A minibinder against a DOD-type homing endonuclease domain

The surface this binder covers is a largely hydrophobic patch where strands meet helices, with lysines and asparagines around its rim. It belongs to a DOD-type homing endonuclease domain-containing protein from a Candidatus Pacearchaeota archaeon.

The target sequence is: MKKDVIKSQKELKIISINNKWIFTKAKFGPSKPTRIPLLIDEELAFFVAAIIGDGHLRKNKLQISIEISNKKLLESIKKMCKKLFNRKFNIHKIKKREGKKQTYNLIIDSKAIYNLLNIVFKIKKGKKSNIVKVPKIILKSNKSIKASFLIGIMMTEGGKRRRGIGLSTSSKQLWKDLIKIFSDIGIKVLKDKWIYKKYKKEYYGISFKREFLYIIMRECQSGQMGQILDSYFLK

The starting binder, 78 residues long, is: MEFSDEEIDRLLRSARRENGLPPLSEEELREFRRLFREVEEGARAERLSRNQLRFIADVSYALVESGFELEDDDRRRR

Modelled complex:
């Protein structure tokens, strides 16, 4: 089970540990260490939710790609990467396709962050929109962490509806998990599902009254996350 | 009152098993217990929940499973 010397040249090194973080360095990577949080907090939960909503773990590289049209949200995620991991990643403008919104891409190229998401949070490699789920460790977390996770999901998958706020997913398991989280934080939701006849593809929806956003904001202890939610849904 | 060494070992083994990973050696268990104790000691006045303890175990192990090598090569020769 031991790796030979050639394989070890690409491995992570732990260079220090304290009560909040593990500091790691890739053998052929940036000079500044990448830190990995040892505790789940609201920022990590939001970040994980954003990856689940609009990101993916590339199969052939140790990269996470997040492509969205909301540049302001992507700038927030970039700032969170600095706070969470001591890493700065760049946002790239994607060549606009005819008839499509302008999008931007954040590439996170870190073995440590990739493995955190893949191994600990169980986010599968590739684009797996129909099989995503809420990580078990988030489901077992307290209300403030769950609320921050919801904010991240709503910023990536959510939108205004005629009856308030809604989100939809092609993943039945994510749908069930989110309903449980809404219930855990005291929000009554309307549930919905439908089939697109062309491809026999099932979609699942959640909607709730706009004023229930204040419950999410109250449960999330971070003022910054609450402001993100407020700016996109209440203003 | 803290979690006993047995409770910590049980959490570490459970987290590893749930991730489909091979059992920890006694040396690995000792090192992870030390990390767990350091994080718990440094956590404000609050005791860590079982969920947070499992997260610590999962994060620590994810770095090892990524092919992390200690700077001291003695462990590789055992």
């Amino acid at each position: 089970m031991k790796k030979d010397v050639i394989k070890s040249q690409k491995e992570l090194k732990i260079i220090s540990i304290n009560n909040k973080w593990i500091f790691t360095k890739a053998k052929f990577g940036p000079s500044k260490p990448t830190r990995i949080p040892l505790l789940i907090d609201e920022e990590l939960a939001f970040f994980v939710a954003a990856i689940i909503g609009d990101g993916h773990l590339r199969k052939n590289k140790l990269q996470i790609s997040i492509e969205i049209s909301n540049k302001k949200l992507l700038e927030s995620i970039k700032k969170m990467c600095k706070k969470l991991f001591n890493r700065k990643f760049n946002i790239h403008k994607i060549k606009k396709r005819e008839g499509k919104k302008q999008t931007y891409n954040l590439i996170i190229d870190s073995k440590a962050i990739y493995n955190l998401l893949n191994i600990v949070f169980k986010i599968k490699k590739g684009k797996k929109s129909n099989i995503v789920k809420v990580p078990k460790i988030i489901l077992k977390s307290n209300k403030s962490i769950k609320a921050s996770f919801l904010i991240g999901i709503m910023m990536t998958e959510g939108g205004k509806r005629r009856r308030g706020i809604g989100l939809s997913t092609s993943s039945k398991q994510l749908w069930k998990d989110l309903i449980k989280i809404f219930s855990d934080i005291g929000i009554k939701v309307l549930k919905d599902k439908w089939i697109y006849k062309k491809y026999k593809k099932e979609y699942y929806g959640i909607s709730f009254k706009r004023e229930f956003l204040y419950i999410i904001m109250r449960e999330c202890q971070s003022g910054q996350m609450g402001q993100i939610l407020d700016s996109y849904f209440l203003k | 009152m803290e979690f006993s060494d047995e409770e910590i070992d049980r959490l570490l083994r459970s987290a590893r098993r749930e991730n489909g990973l091979p059992p920890l050696s006694e040396e690995e268990l000792r090192e992870f217990r030390r990390l767990f104790r350091e994080v718990e000691e440094g956590a404000r006045a609050e005791r860590l929940s079982r969920n947070q303890l499992r997260f610590i175990a999962d994060v620590s192990y994810a770095l090892v499973e990524s092919g992390f090598e200690l700077e001291d090569d003695d462990r590789r020769r055992r």

The binder's third helix makes most of the starting interface, with Phe55 lying among hydrophobic target residues that include Leu38, Ile40, Val120 and Phe121. Every structure and outcome here is computed, and none is confirmed by experiment. Each mutant is made from and compared with the parent sequence, meaning the best design so far.

The first mutant is R44F/I56L/A62Y. In the binder, loop residue Arg44 has no steady partner, while Ile56 and Ala62 in the third helix rest on target Leu38 and Ile119, respectively. The predicted effect on binding is strongly unfavorable. No reliable pose emerges. Tyrosine may be too bulky for the alanine's place, but the three replacements cannot be judged separately.

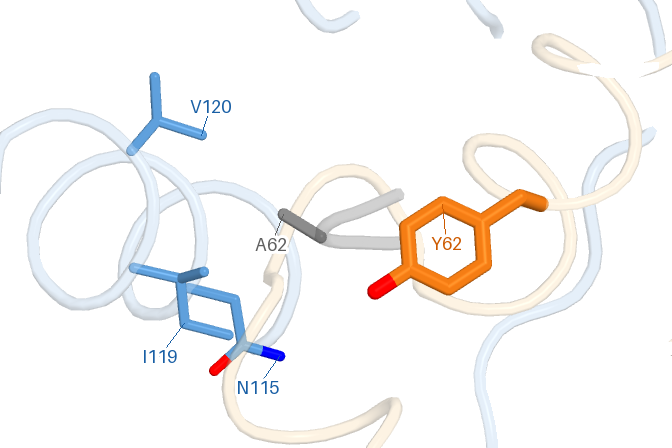
A62Y is laid onto the parent's pose near target Asn115, Ile119 and Val120, with the old side chain gray, the new one orange and target residues blue. The close-ups each come from a single predicted structure, whose polar contacts are dashed; the description keeps to bonds found in a majority of the models.

A43V alters the loop after the binder's second helix, where alanine only grazes target Asn19. This mutant is predicted to engage the target more strongly, and it becomes the parent sequence. Valine packs against target Asn19 and Leu38, and binder Leu35 and Val39 gain contacts with the target's strand isoleucines, although some packing is lost elsewhere. The added methyl groups probably fill space that alanine leaves open.

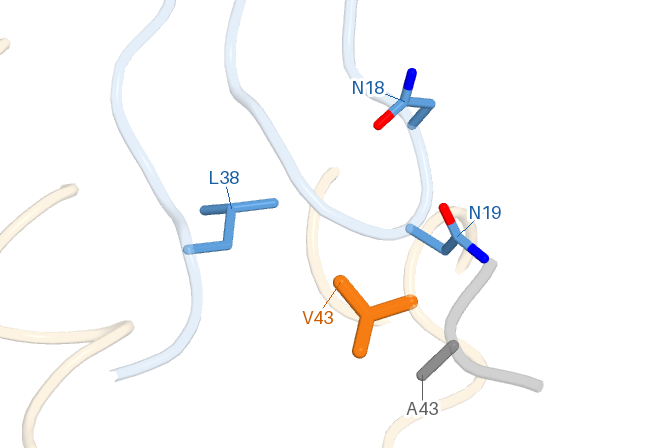
A43V is shown with target Asn18, Asn19 and Leu38.

I56S replaces a third-helix isoleucine that now lightly touches target Leu38 and Leu39. With this replacement, predicted binding falls sharply. The binder has no dependable placement, which suggests that even light nonpolar cover over these leucines matters and that serine is too small and polar to supply it.

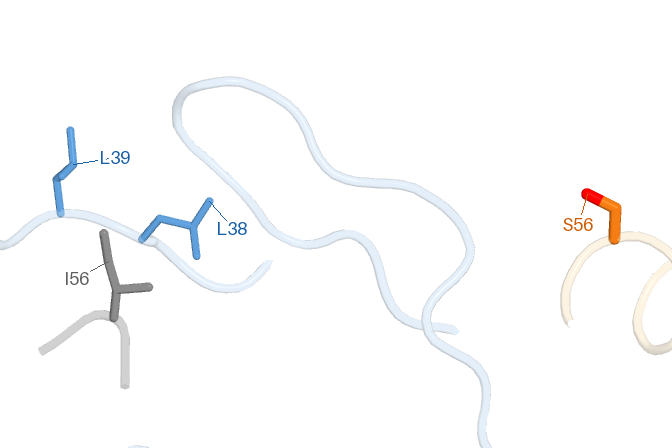
I56S is laid onto the parent's pose beside target Leu38 and Leu39.

E38K reverses the charge of a second-helix glutamate that lies against target Ile17. The mutant is modelled to bind less well. Lysine still packs there, but binder Leu63 loses target Thr24, and binder Glu71 loses its backbone hydrogen bond with target Ile14. The cost seems to arise away from the replacement itself.

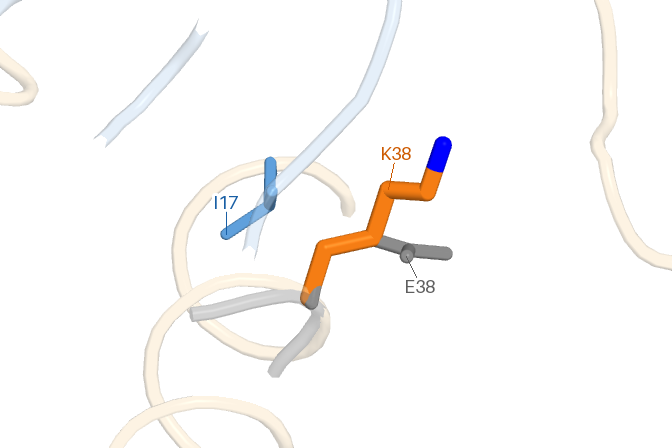
E38K is shown with target Ile17.

R75E/R76V replaces two arginines in the binder's C-terminal strand, neither in steady contact with the target. The change hurts predicted binding. The new residues find no partners either, but the pose shifts, and binder Leu35, Val39 and Leu48 lose their packing on target Ile14, Ile17 and Leu39, respectively. The contacts do not explain why it moves.

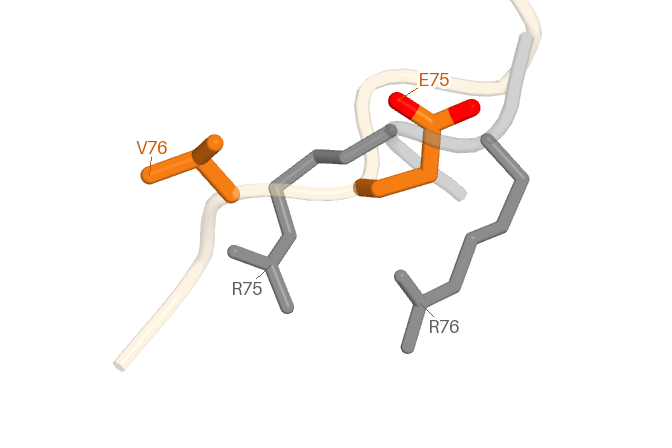
R75E/R76V is shown with no target residue close enough to draw.

R77Q removes the charge of the next arginine in that strand, which also lacks a stable contact. This mutant is expected to bind about as well as the parent sequence. Glutamine stays equally unengaged, and A43V remains the only replacement carried forward.

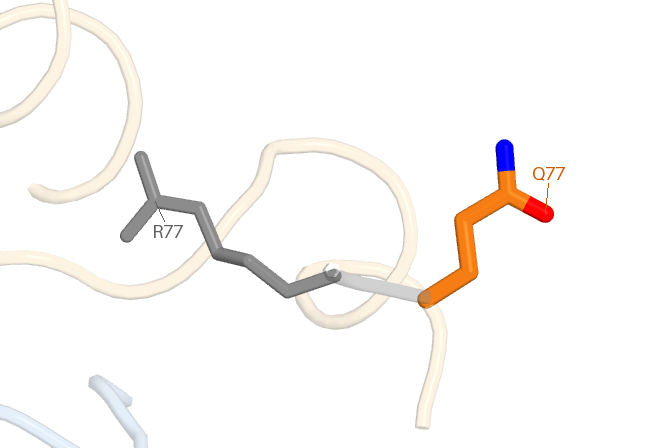
R77Q is shown with no target residue in drawing range.

D74V/R75E changes the loop aspartate just before the binder's strand together with the adjacent arginine, neither of which holds on to the target. The computed effect on binding is unfavorable. Neither new residue makes a lasting contact, while binder Val39, Leu48 and Phe68 lose target Ile17, Leu39 and Ala112, respectively. Again the tail appears to affect distant packing, by a route that is unclear.

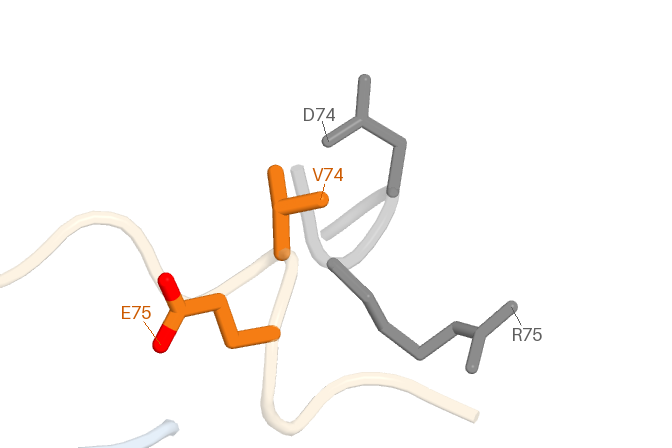
D74V/R75E is shown with no target residue near enough to include.

In E18R/E69D, the binder's first-helix Glu18 starts out brushing target Lys122. Its loop residue Glu69 does much more, packing on target Lys10, pairing its backbone with target Leu12 and Ile14, and forming a salt bridge with target Lys13. The mutant is predicted to engage far less strongly. No trustworthy pose results. Aspartate may be too short for the salt bridge, or arginine may be repelled by the target's lysines.

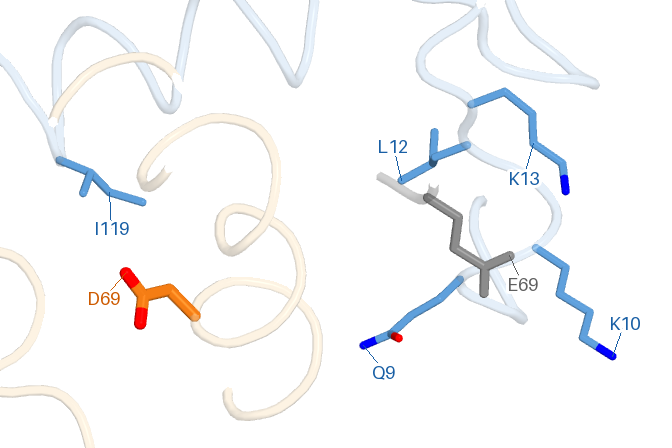
E69D is laid onto the parent's pose near target Lys10, Leu12 and Lys13.

G42V/D58Q involves two binder helices. Gly42 in the second makes a backbone hydrogen bond with target Asn19, and Asp58 in the third lies on target Val120. With this pair, predicted binding rises greatly, and both replacements join the parent sequence. Val42 packs on target Ile17 and Asn18, while Gln58 keeps the Val120 contact. Valine adds packing surface, and a neutral amide may suit a hydrophobic neighbor better than a carboxylate, so either could be responsible. The gain comes even though binder Arg54 now approaches the like charge of target Lys140.

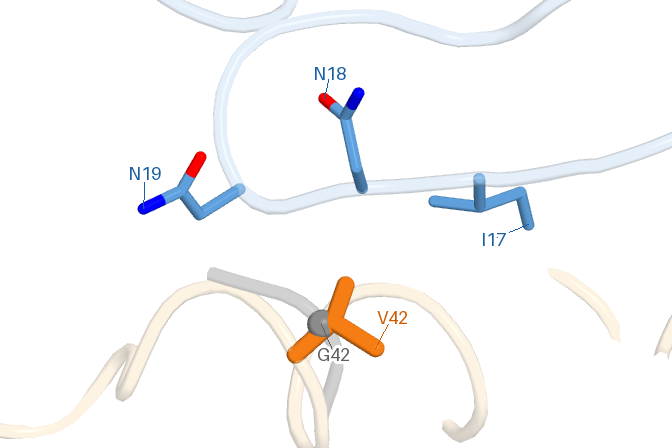
G42V is shown with target Ile17, Asn18 and Asn19.

L21E/I56T replaces a binder loop leucine that rests on target Ile119, along with the isoleucine that skims target Leu38 and Leu39. The change is about neutral for predicted binding and is not kept. Glu21 gives up the Ile119 contact, but Thr56 packs on target Leu38 and hydrogen bonds to its backbone, and binder Glu46 picks up target Asn19. Gains and losses may cancel. Unlike serine, threonine retains isoleucine's branching and a methyl group, which could explain why it is tolerated here.

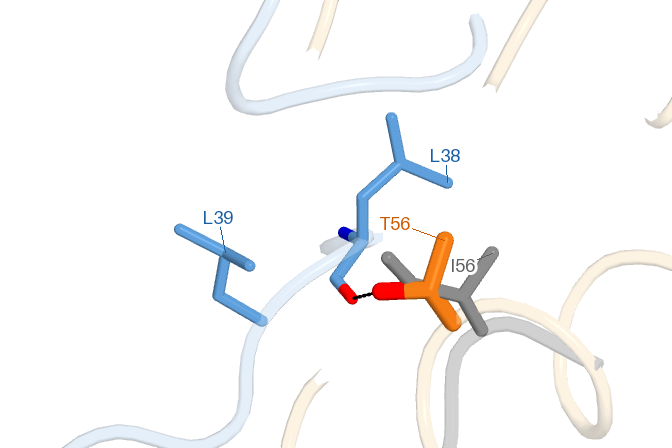
I56T is shown with target Leu38 and Leu39.

D74V now comes alone, at a loop position that still has no steady target contact. This mutant is expected to bind far more weakly than the parent sequence. Valine finds no partner, and binder Val39 and Phe68 again lose target Ile17 and Ala112. In this setting the added hydrophobic group apparently earns nothing to offset the disturbance.

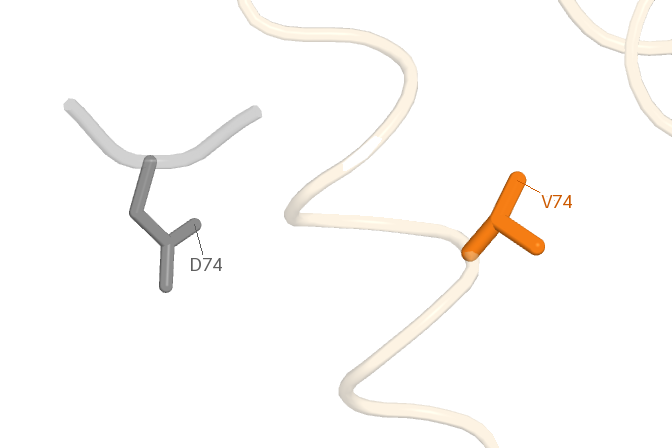
D74V is shown with no target residue close enough to draw.

E41Q/D74V/R77L combines the same replacement with others in the binder's second helix and terminal strand. None of the three old residues touches the target consistently. The predicted effect on binding is favorable, and all three enter the parent sequence. Gln41 remains free, but Val74 now lies along the target strand from Ile14 to Ile17. The backbone of binder Arg75 pairs with target Ile15 and Ile17, and that of Leu77 with target Ile17, while binder Gln52 and Leu63 give up some packing.

The tail has docked as a partner strand, which is the likely source of the gain. The same valine that is costly alone thus has a surface to cover in this company, although the shares of Gln41 and Leu77 are not separable.

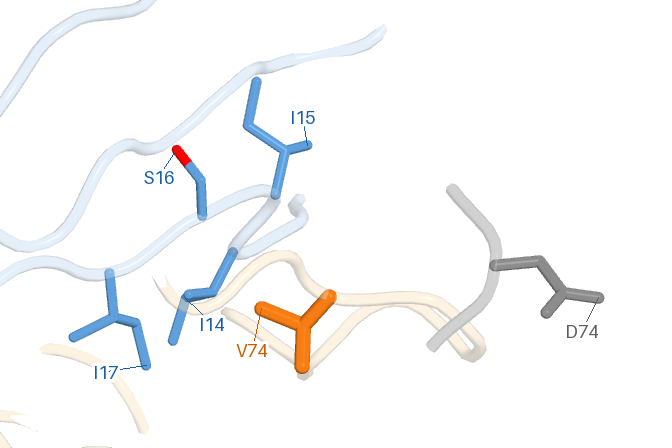
D74V is shown with target Ile14, Ile15, Ser16 and Ile17.

R54Y/L70K replaces the third-helix arginine near target Lys140 and a loop leucine that packs on target Ile14. The mutant is modelled to engage much less strongly. Tyr54 reaches target Ile137, but Lys70 has no steady contact and the pose shifts. Binder Glu18 loses its salt bridge with target Lys140, and binder Asn19 its hydrogen bonds with target Val120 and Lys122. Losing the leucine's hydrophobic contact is a plausible cause, though tyrosine may also displace the first helix.

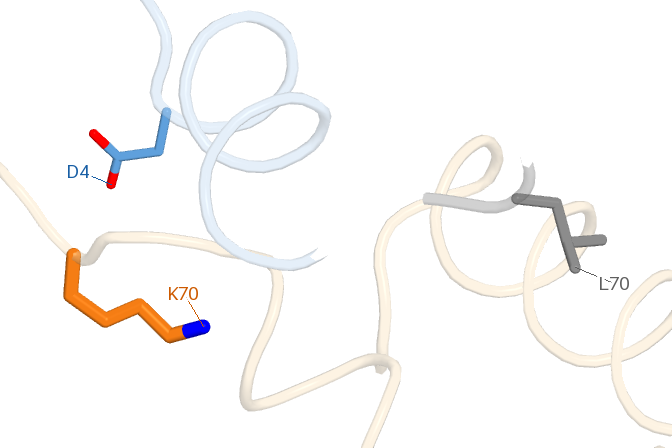
L70K is shown with target Asp4.

N51F/L63W/S66M enlarges three residues of the binder's third helix. Asn51 hydrogen bonds to target Ser141 and the backbone of target Ile137, Leu63 packs on target Ile22, and Ser66 hydrogen bonds with target Lys111 and Asn115. With these replacements, predicted binding drops steeply. No convincing complex forms. Removing polar side chains that make hydrogen bonds while adding bulk probably spoils the fit of the helix, but no single replacement can be blamed.

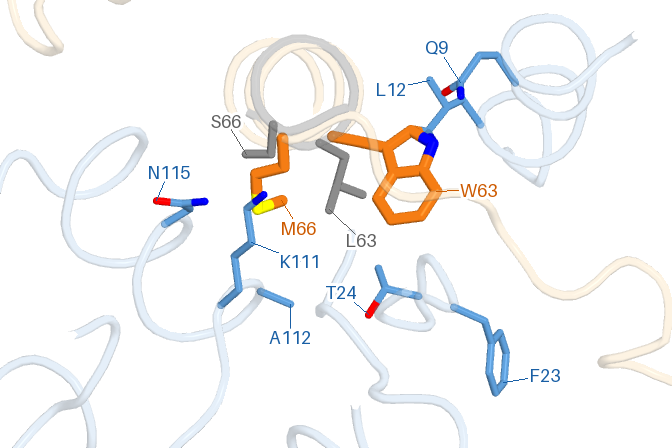
L63W and S66M are shown with target residues including Thr24, Lys111, Ala112 and Asn115.

V42A/L70I trims the second-helix valine on target Asn18 and reshapes the loop leucine on target Ile14. This mutant is computed to bind less well. Ala42 still meets Asn18, but Ile70 only just reaches Ile14. Binder Val74 also loses that isoleucine and binder Asn19 its hydrogen bond to target Val120, despite added packing by binder Val43 and Leu63. Size at position 42, shape at position 70, or both may matter.

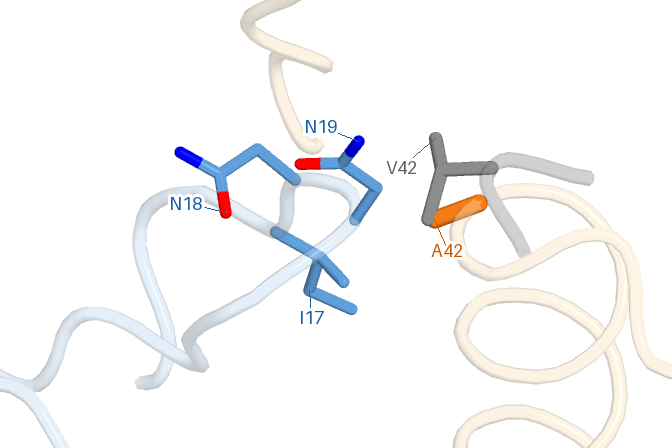
V42A is shown with target Ile17, Asn18 and Asn19.

R50A/E65S shortens two charged side chains on the binder's third helix. Arg50 has no regular partner, and Glu65 just brushes target Ile119. The change helps predicted binding, and both replacements are carried forward. Ala50 and Ser65 have much the same contacts as their predecessors, and the only gain is that binder Leu63 packs on target Ile14 again. The helix may settle more easily, but the contacts explain little.

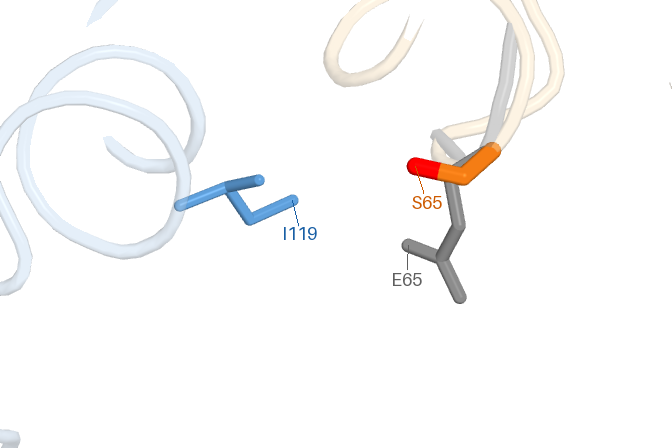
E65S is shown with target Ile119.

L63V/E69V replaces that third-helix leucine, now on target Ile14 and Ile22, and the loop glutamate that pairs with the target's strand and forms a salt bridge with its Lys13. The mutant is expected to bind far less tightly than the parent sequence. It cannot be placed with confidence. Valine has less reach than leucine and cannot form a salt bridge, so either replacement could undermine this part of the interface.

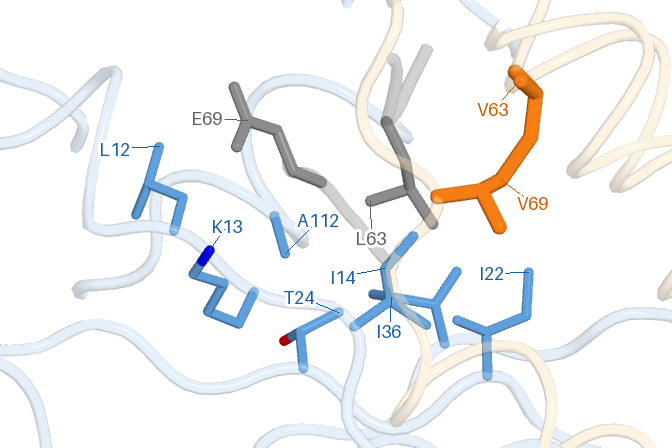
L63V/E69V is laid onto the parent's pose near target Leu12, Lys13, Ile14 and Ile22.

V59W puts tryptophan in the middle of the binder's third helix, where valine lightly touches target Ile22, Ile36, Pro37, Leu116 and Val120. The predicted effect on binding is strongly unfavorable. Tryptophan does pack against most of these residues, but binder Glu18 loses target Lys136 and Lys140, and binder Asn19 loses its hydrogen bond to the backbone of target Ile119. The ring probably overfills the hollow and loosens the first helix's hold.

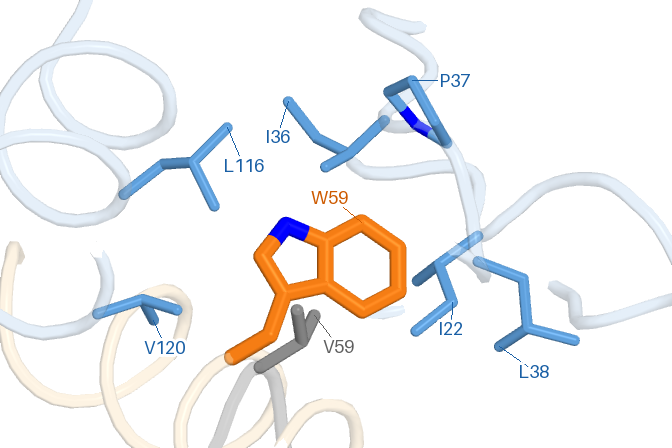
V59W is shown with target Ile22, Ile36, Pro37, Leu38, Leu116 and Val120.

The best design overall is the one reached with R50A/E65S, carrying E41Q/G42V/A43V/R50A/D58Q/E65S/D74V/R77L in all. It is predicted to bind far better than the starting binder, and its interface is modelled with confidence.

Its sequence is: MEFSDEEIDRLLRSARRENGLPPLSEEELREFRRLFREVEQVVRAERLSANQLRFIAQVSYALVSSGFELEDDVRRLR

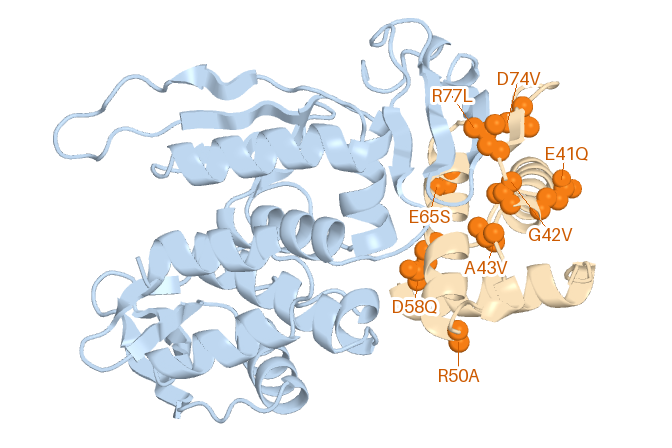
The final complex is shown with the target pale blue, the binder pale orange and the side chains that differ from the start as orange spheres.

Against this target, the predictions favor a hydrophobic core that fits without crowding. Binder Phe55, never varied here, sits at its center, supported by a branched side chain at 56, modest ones at 59 and 62, and leucine at 63. Valines at binder positions 42 and 43 cover the target around its Asn18 and Asn19, with the clearest evidence for 43, and neutral glutamine at 58 lies on target Val120. Along the target strand from Leu12 to Ile17, the favored binder packs Phe68, Leu70 and Val74 and pairs its backbone through positions 69, 71, 75 and 77. Around the rim it keeps its acidic Glu18 and Glu69 opposite target lysines, and its small polar Asn19, Asn51 and Ser66 for hydrogen bonds.

The predictions disfavor tryptophan at binder position 59, serine at 56, lysine at 38, and valine at 74 when the tail does not dock. On the less direct evidence of combined replacements, they also argue against a charge at 70, bulky additions along the third helix's contact face, and removal of the polar contacts at the rim.